User: The target is an SgcJ/EcaC family oxidoreductase from Bradyrhizobium, possibly just one domain of it, and the binder is a 64-residue minibinder.

Target: MSVSIAQAGPKEDAARLVERWSKAFADADLDGIVSLYAPEATMIGTFGKVVMTKPEQIRKYFEATILNSRPNTVALQSAETLLIDERTVVLAGFDTISGVMKDGQPYSSVGRVTFVIAKQGSDWKIVHLHRSPLPKT

Starting design: SVEEIERRIHRVARRIARIRDILENDPNLTEEQRRRYEEELARLYRRLFRLEKELFREVMREMQ

Modelled complex:
């Protein structure tokens, strides 16, 4: 009997996708970020006022974000995963993002993030991402 | 306090961003200079991860 702890399941595959997304973002790897999204994916950015519904909107969002506020790190601090079925995972939690704005001002924030991640063929893809800030005290 | 942790993060973040800019954009780096910057960057990232964890914990504590 093999020990099942080492075998990947849907929750582990989703977590690895989020790690790849976080690394690609901090590395300013625009193609890498965009490749993790499904073609039909939707996204609401942290301060966004629209739901992005097209790949070119999502690409432009990250292009602008990288130009203006590239993070040094995007770090998931706490998350819960919900297995909807063998092909769909919801990951919801909190992250800490820090970096330096284009104008030289450093920033940091704790935010709330939800990923909906679905297996499409043999690949796991982000089908929805929503991030919102926590209010400051 | 959250503000104290944020100040420490911001100092580290500025240094990281400066080093990354040098490594990406300075055409005159020697190999020794590059290695020294990469070593410093590794240390700064370790510190940043610790501070970001501290920030998260402190923010959550204050919300309770």
């Amino acid at each position: 009997m093999s020990v099942s702890i080492a075998q990947a399941g849907p929750k582990e595959d989703a977590a690895r996708l989020v790690e790849r997304w976080s690394k690609a973002f901090a590395d300013a790897d625009l193609d890498g970020i965009v490749s993790l999204y499904a073609p039909e994916a939707t996204m609401i950015g942290t301060f966004g006022k629209v739901v992005m519904t097209k790949p070119e909107q999502i690409r432009k969002y990250f292009e602008a974000t990288i130009l203006n506020s590239r993070p040094n790190t995007v770090a998931l601090q706490s998350a819960e995963t919900l297995l909807i079925d063998e092909r769909t995972v919801v990951l919801a939690g909190f992250d800490t993002i820090s970096g330096v704005m284009k104008d030289g001002q450093p920033y940091s924030s704790v935010g709330r993030v939800t990923f909906v991640i679905a297996k499409q063929g043999s690949d796991w893809k982000i089908v929805h991402l929503h991030r919102s800030p926590l209010p400051k005290t | 306090s959250v503000e104290e942790i944020e100040r420490r993060i911001h100092r580290v973040a500025r240094r990281i961003a400066r080093i990354r800019d040098i490594l990406e954009n300075d055409p005159n780096l020697t190999e020794e200079q590059r290695r020294r910057y990469e070593e410093e960057l590794a240390r700064l990232y370790r510190r940043l991860f610790r501070l970001e964890k501290e920030l998260f914990r402190e923010v959550m504590r204050e919300m309770q």

How does the binder sit?

Model: It lays two helices against target strands and loops. On the first, His10, Ala13 and Ala17 meet the target around Gly99, Val100 and Pro106, while Ile16, Arg20 and Glu24 face target Arg70 to Asn72. The second, from Tyr45 to Met63, crosses target Thr73, Thr96, Phe94 and Val110 and reaches Leu134. These structures and all binding changes come from computation, not measurement.

User: Does the binder's affinity improve with histidine in place of Ile16 and alanine in place of Leu48?

Model: Ile16 rests on target Asn72, and Leu48 on target Thr73. Predicted affinity drops sharply, and no reliable pose emerges. Alanine may leave a gap over Thr73, but either substitution could be responsible.

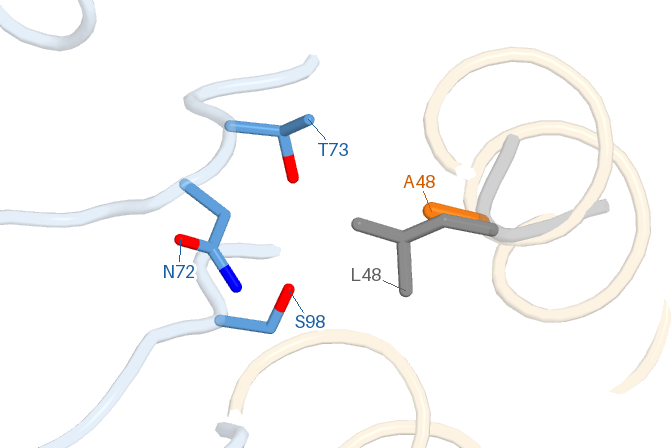
Alanine in place of Leu48, overlaid on the earlier pose, with the old side chain gray, the new one orange, and target Asn72, Thr73 and Ser98 blue. These views use one predicted model apiece and draw its polar contacts as dashes; the text counts only contacts that most of the models share.

User: How does binding shift, if at all, with glutamine in place of Glu6 and glutamate in place of Phe56?

Model: Glu6 only grazes target Ser108, whereas Phe56 lies against target Gln77, Ser78 and Phe94. Modelled binding shifts far downward, leaving the placement uncertain. Trading a ring for a charge beside Phe94 is the likelier cause.

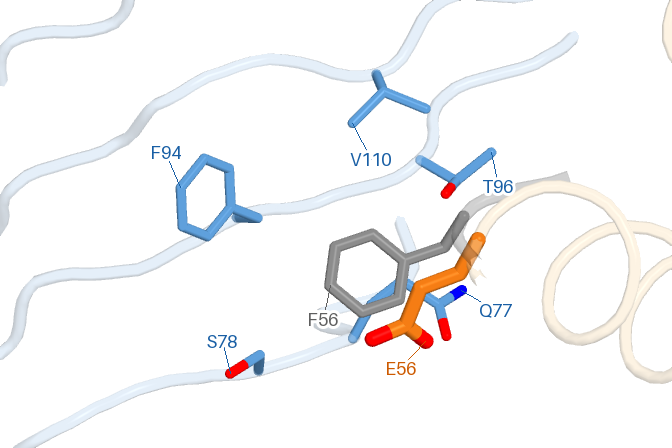
Glutamate in place of Phe56, overlaid on the earlier pose near target Gln77, Ser78 and Phe94.

User: Do isoleucine in place of Glu6 and asparagine in place of Leu48 give better affinity than the running best has?

Model: Glu6 skims target Ser108, and Leu48 covers target Thr73. Predicted affinity is much poorer, with no dependable pose. Polar asparagine may be a poor stand-in for leucine's packing.

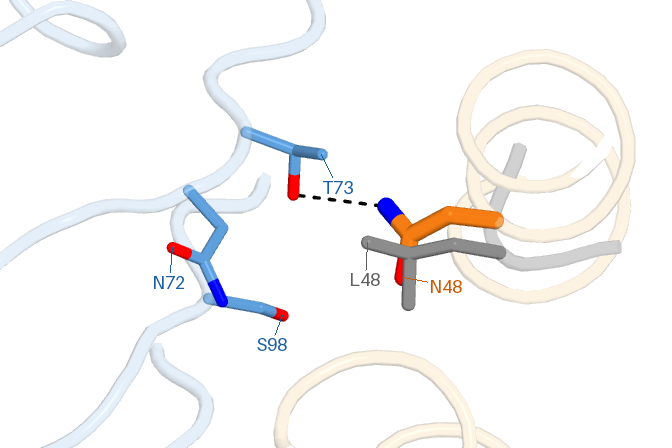
Asparagine in place of Leu48, beside target Asn72, Thr73 and Ser98.

User: Does glutamate in place of Ala17 improve affinity?

Model: Ala17 sits against target Val100. Computed affinity drops steeply, and the binder cannot be placed with confidence. A longer, charged side chain probably fits badly where a methyl group meets nonpolar valine.

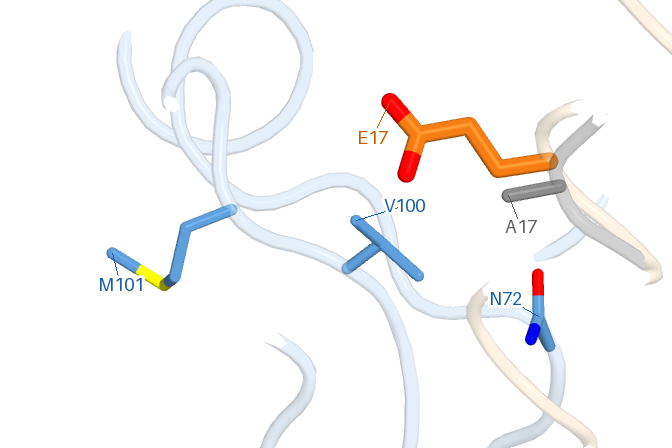
Glutamate in place of Ala17, overlaid on the earlier pose near target Val100 and Met101.

User: How does binding respond to lysine in place of Arg20 and serine in place of Phe56?

Model: Arg20 hydrogen-bonds to target Asn72 and the backbone of Ala26 and Pro71, while Phe56 covers the target's Phe94 patch. Predicted binding shifts strongly downward, without a trustworthy pose. Serine probably cannot fill the ring's space, though lysine may contribute.

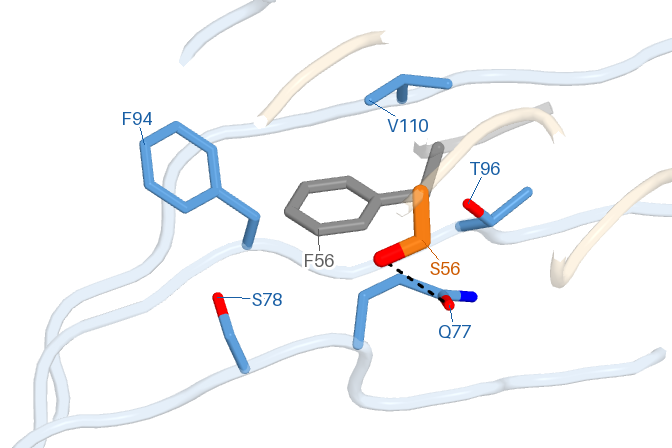
Serine in place of Phe56, beside target Gln77, Ser78 and Phe94.

User: Do valine in place of Ile16 and glutamate in place of Leu55 beat the running best?

Model: Ile16 touches target Asn72, and Leu55 target Val110. Expected affinity is far poorer, and the pose is unresolved. Burying a charge against valine could be costly, although this round does not isolate it.

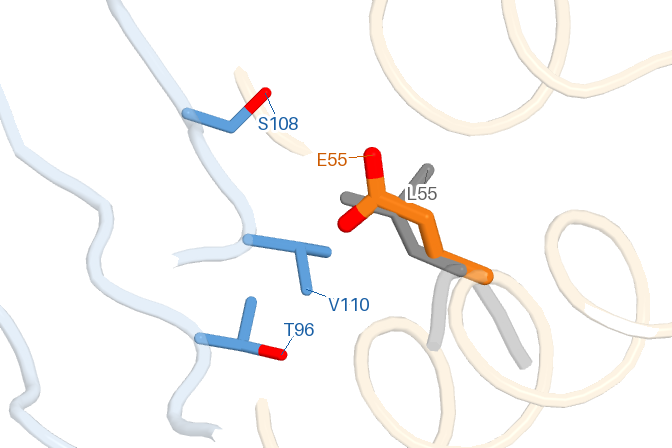
Glutamate in place of Leu55, overlaid on the earlier pose near target Thr96 and Val110.

User: Does affinity improve with leucine in place of Ala17 and arginine in place of Glu52?

Model: Ala17 meets target Val100; Glu52 hydrogen-bonds to target Thr73 and Ser98 and leans on Thr96. Predicted affinity drops heavily, with no convincing pose. Both replacements are larger and may crowd the interface, and arginine also reverses a charge.

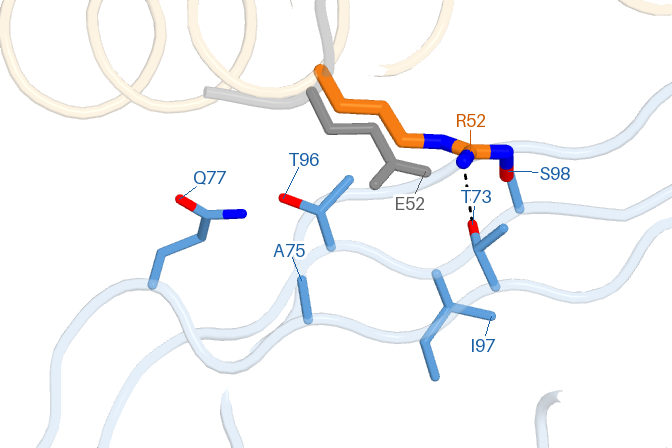
Arginine in place of Glu52, beside target Thr73, Thr96 and Ser98.

User: What happens to binding with tryptophan in place of Tyr45 and isoleucine in place of Leu48?

Model: Both original residues touch target Thr73, and Tyr45 also reaches target Asn72. Computed binding shifts far downward, and no pose is reliable. The chemistry changes little, so shape may matter here, whether through the wider ring or isoleucine's branching near the backbone.

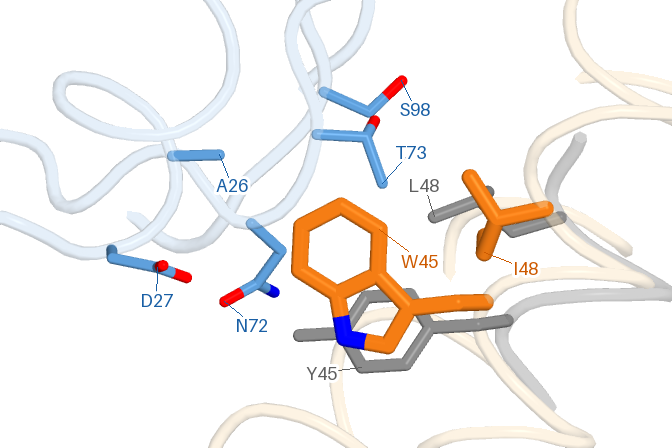
Tryptophan in place of Tyr45 and isoleucine in place of Leu48, beside target Asn72 and Thr73.

User: Does tryptophan in place of Arg20 give better affinity than the running best has?

Model: Arg20 makes its hydrogen bonds to target Ala26, Pro71 and Asn72 close to another positive charge, target Arg70. Predicted affinity is better, and this becomes the running best.

Trp20 lies against target Arg70. Binder Ile16 and Tyr45 move their packing from target Asn72 to Pro71, binder Ile9 gains target Ser108, and binder Ala13 loses a backbone hydrogen bond to Asn72. Replacing charge repulsion with a broad ring that arginine can rest on plausibly outweighs the lost hydrogen bonds.

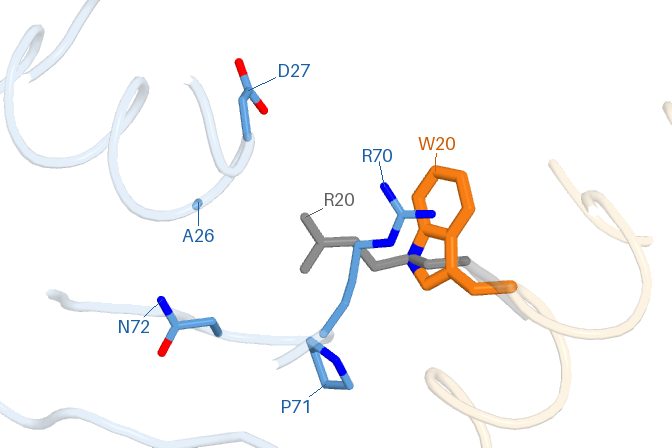
Tryptophan in place of Arg20, beside target Arg70, Pro71 and Asn72.

User: With Trp20 kept, do tyrosine in place of Ile16 and threonine in place of Phe49 improve affinity?

Model: Ile16 now touches target Pro71, and Phe49 covers target Thr73 and Ala75. Modelled affinity drops sharply. Tyr16 keeps Pro71, but Thr49 hardly reaches Ala75. Despite some new packing elsewhere, contacts with target Ser108 and Gly99 go, as does binder Glu24's salt bridge to target Arg70. Losing the ring and the bridge may both matter.

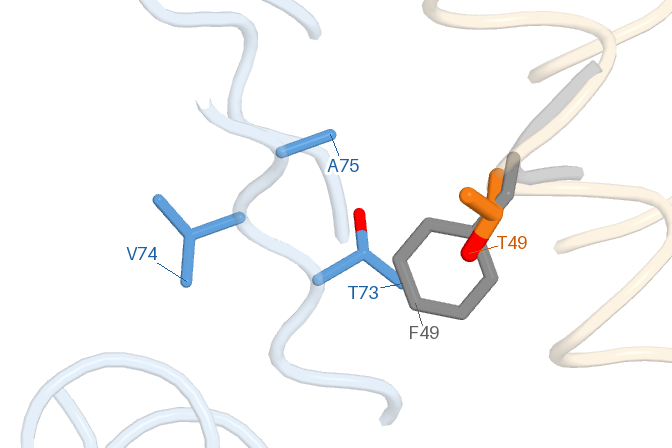
Threonine in place of Phe49, beside target Thr73, Val74 and Ala75.

User: How does binding shift with valine in place of Ala13 and glutamate in place of Ala17?

Model: Ala13 lies against target Pro71 and Gly99, and Ala17 against target Val100. Predicted binding shifts steeply downward, with no credible pose. Glu17 does similar harm alone in the starting design, so valine need not be at fault.

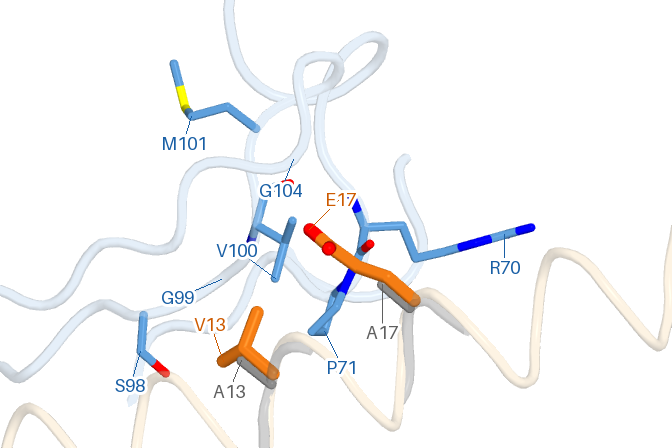
Valine in place of Ala13 and glutamate in place of Ala17, overlaid on the earlier pose near target Pro71, Gly99 and Val100.

User: Do leucine in place of Ala13 and tyrosine in place of Phe56 outdo the running best?

Model: Ala13 meets target Pro71 and Gly99, while Phe56 now touches target Gln77 and Phe94. Computed affinity is better, so both substitutions join Trp20 in the running best.

Leu13 spans target Ser98, Gly99 and Pro106. Tyr56 keeps the ring's contacts, adds target Val110 and hydrogen-bonds to target Ser78. Leucine probably fills room over glycine, which has no side chain, while tyrosine suits a nonpolar patch with a polar rim. Neither can take the credit alone.

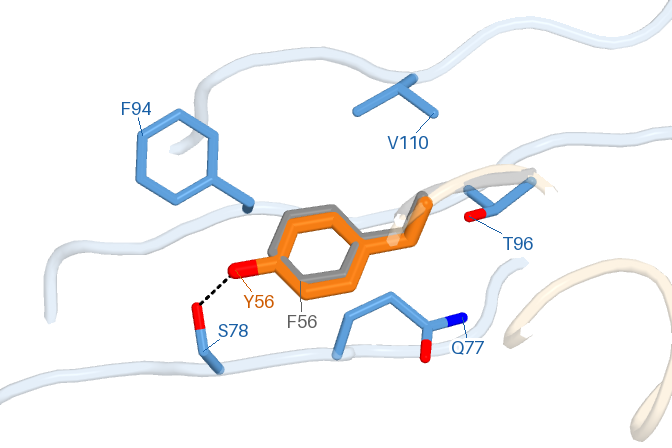
Tyrosine in place of Phe56, beside target Gln77, Ser78, Phe94 and Val110.

User: Does affinity improve with isoleucine in place of Leu55 and glutamate in place of Tyr56?

Model: Both current residues touch target Val110, and Tyr56 also engages target Gln77, Ser78 and Phe94. Predicted affinity drops a long way. Ile55 only brushes target Thr96 and Val110, while Glu56 retains Gln77 and Phe94 but loses Val110 and the Ser78 bond. Thinner nonpolar cover is a likely reason.

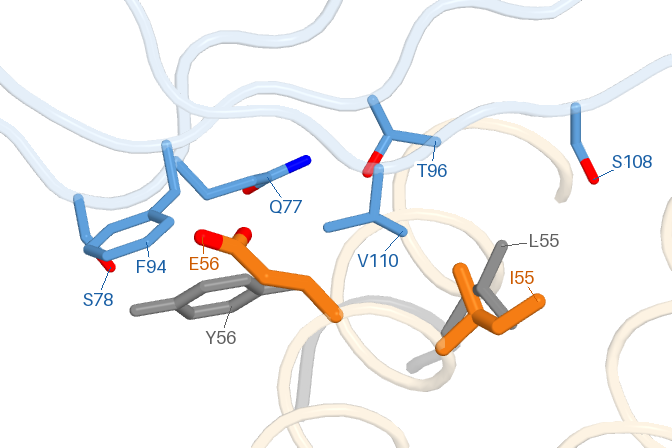
Isoleucine in place of Leu55 and glutamate in place of Tyr56, beside target Ser78, Phe94 and Val110.

User: Which way, if any, does binding move with valine in place of Phe49 and leucine in place of Tyr56?

Model: Phe49 rests on target Thr73, and Tyr56 on the target's Phe94 patch. Modelled binding moves far downward. Val49 has no lasting contact, and Leu56 keeps the packing without the bond to target Ser78. New contacts form at target Gln77, but binder Ile9 and Arg14 lose theirs. Being nonpolar may not suffice without the reach of these rings.

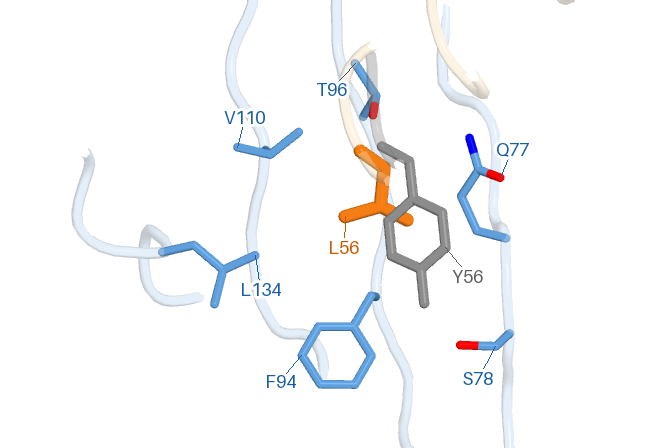
Leucine in place of Tyr56, beside target Gln77, Ser78, Phe94 and Val110.

User: Does lysine in place of Glu52 give better affinity than the running best has?

Model: Glu52 hydrogen-bonds to target Thr73 and Ser98, and has packing and a backbone hydrogen bond with target Thr96. Expected affinity is much poorer. Lys52 still bonds to all of them, so its contacts do not explain the fall. The reversed charge may matter, as may binder Ile9 and Tyr56 slipping off target Ser108 and Val110, respectively.

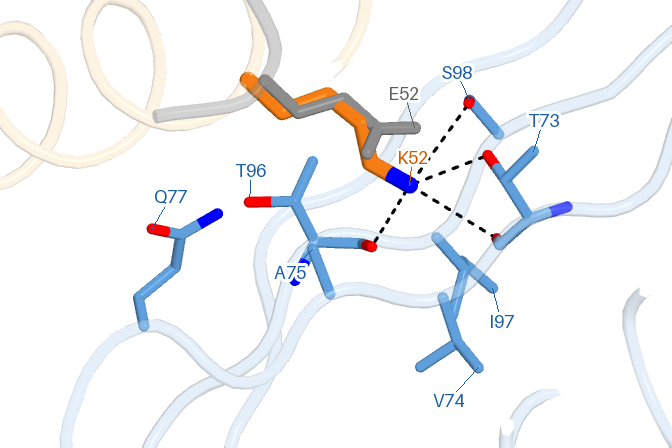
Lysine in place of Glu52, beside target Thr73, Thr96 and Ser98.

User: Do asparagine in place of Ile9 and tyrosine in place of Glu52 improve affinity?

Model: Ile9 leans on target Ser108, and Glu52 sits among target Thr73, Thr96 and Ser98. Predicted affinity drops greatly, with no dependable pose. A bulky ring may not fit among those small polar residues, though asparagine could also contribute.

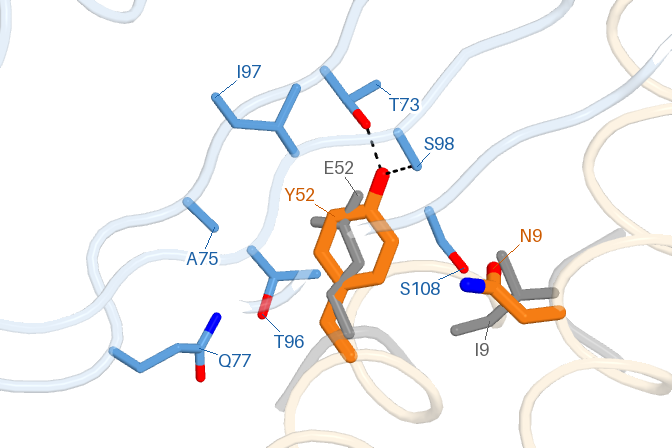
Asparagine in place of Ile9 and tyrosine in place of Glu52, with target Thr73, Ser98 and Ser108.

User: How does binding shift with glutamine in place of Glu52 and threonine in place of Tyr56?

Model: Glu52 bonds to that same polar cluster, while Tyr56 engages target Gln77, Ser78, Phe94 and Val110. Computed binding shifts sharply downward. Gln52 preserves the hydrogen bonds. Thr56 keeps Gln77 and bonds to target Thr96, but gives up the rest. The missing ring is a plausible cause, although the missing charge cannot be excluded.

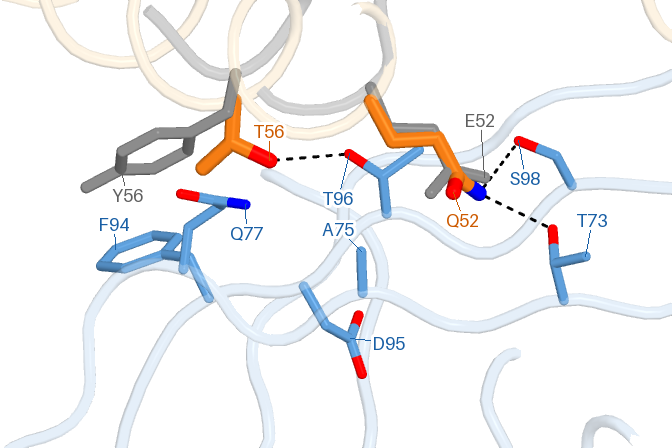
Glutamine in place of Glu52 and threonine in place of Tyr56, beside target Thr73, Gln77, Phe94 and Thr96.

User: Does aspartate in place of Glu24 beat the running best?

Model: Glu24 forms a salt bridge with target Arg70. Predicted affinity is about equal, so the running best stays. Asp24 makes the same bridge, suggesting that either length of acid can reach the flexible arginine.

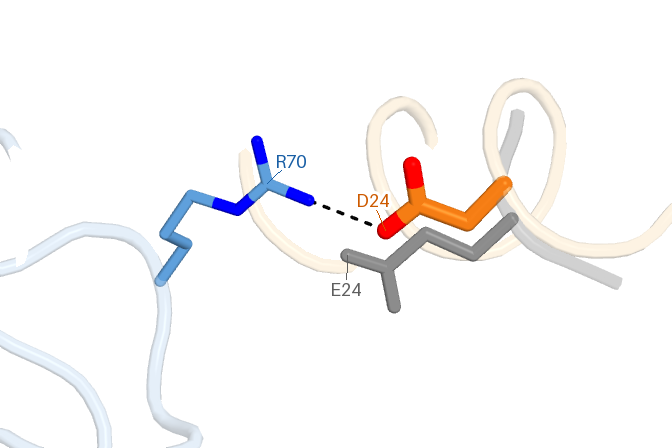
Aspartate in place of Glu24, beside target Arg70.

User: Does affinity improve with methionine in place of Ile16 together with aspartate in place of Glu24?

Model: Ile16 touches target Pro71, and Glu24 pairs with target Arg70. Modelled affinity improves, and both substitutions are kept. Met16 and Asp24 hold the same partners, while binder Leu48 gains target Ser98. Since aspartate alone changes little, methionine probably drives the gain, at least alongside Asp24. Its flexible, unbranched chain may settle more easily against proline.

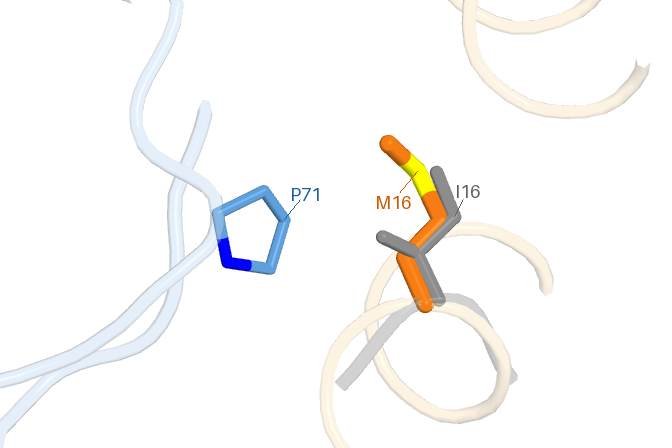
Methionine in place of Ile16, beside target Pro71.

User: Which design is best overall, and what does this target want from a binder?

Model: The best carries Leu13, Met16, Trp20, Asp24 and Tyr56. It is predicted to bind far better than the start, with a confidently modelled interface.

Final design: SVEEIERRIHRVLRRMARIWDILDNDPNLTEEQRRRYEEELARLYRRLFRLEKELYREVMREMQ

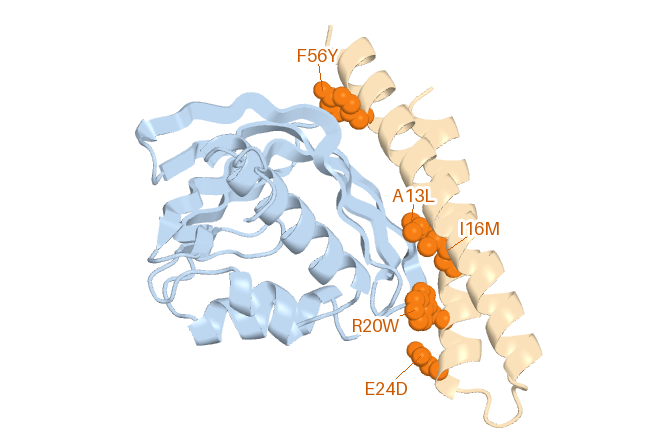
The whole final complex, with the target pale blue, the binder pale orange, and side chains that differ from the start as orange spheres.

On the binder's first helix, the predictions favor tryptophan at 20 and either acid at 24, both meeting target Arg70. They also favor methionine at 16 against target Pro71, small alanine at 17 against target Val100, and leucine at 13 over target Gly99, though that leucine's gain is shared with Tyr56.

On the second helix, they favor glutamate at 52 among target Thr73, Thr96 and Ser98, and an aromatic ring at 56 against target Phe94, with tyrosine also reaching target Ser78. They support keeping binder Tyr45, Leu48 and Phe49 around target Thr73, and binder Leu55 on target Val110, although the evidence for these and for position 56 comes from paired substitutions.

The clearest things to avoid are glutamate at binder position 17 and lysine at 52, each predicted to be very costly alone. Less certainly, the predictions argue against shrinking the second helix's packing side chains or making them charged.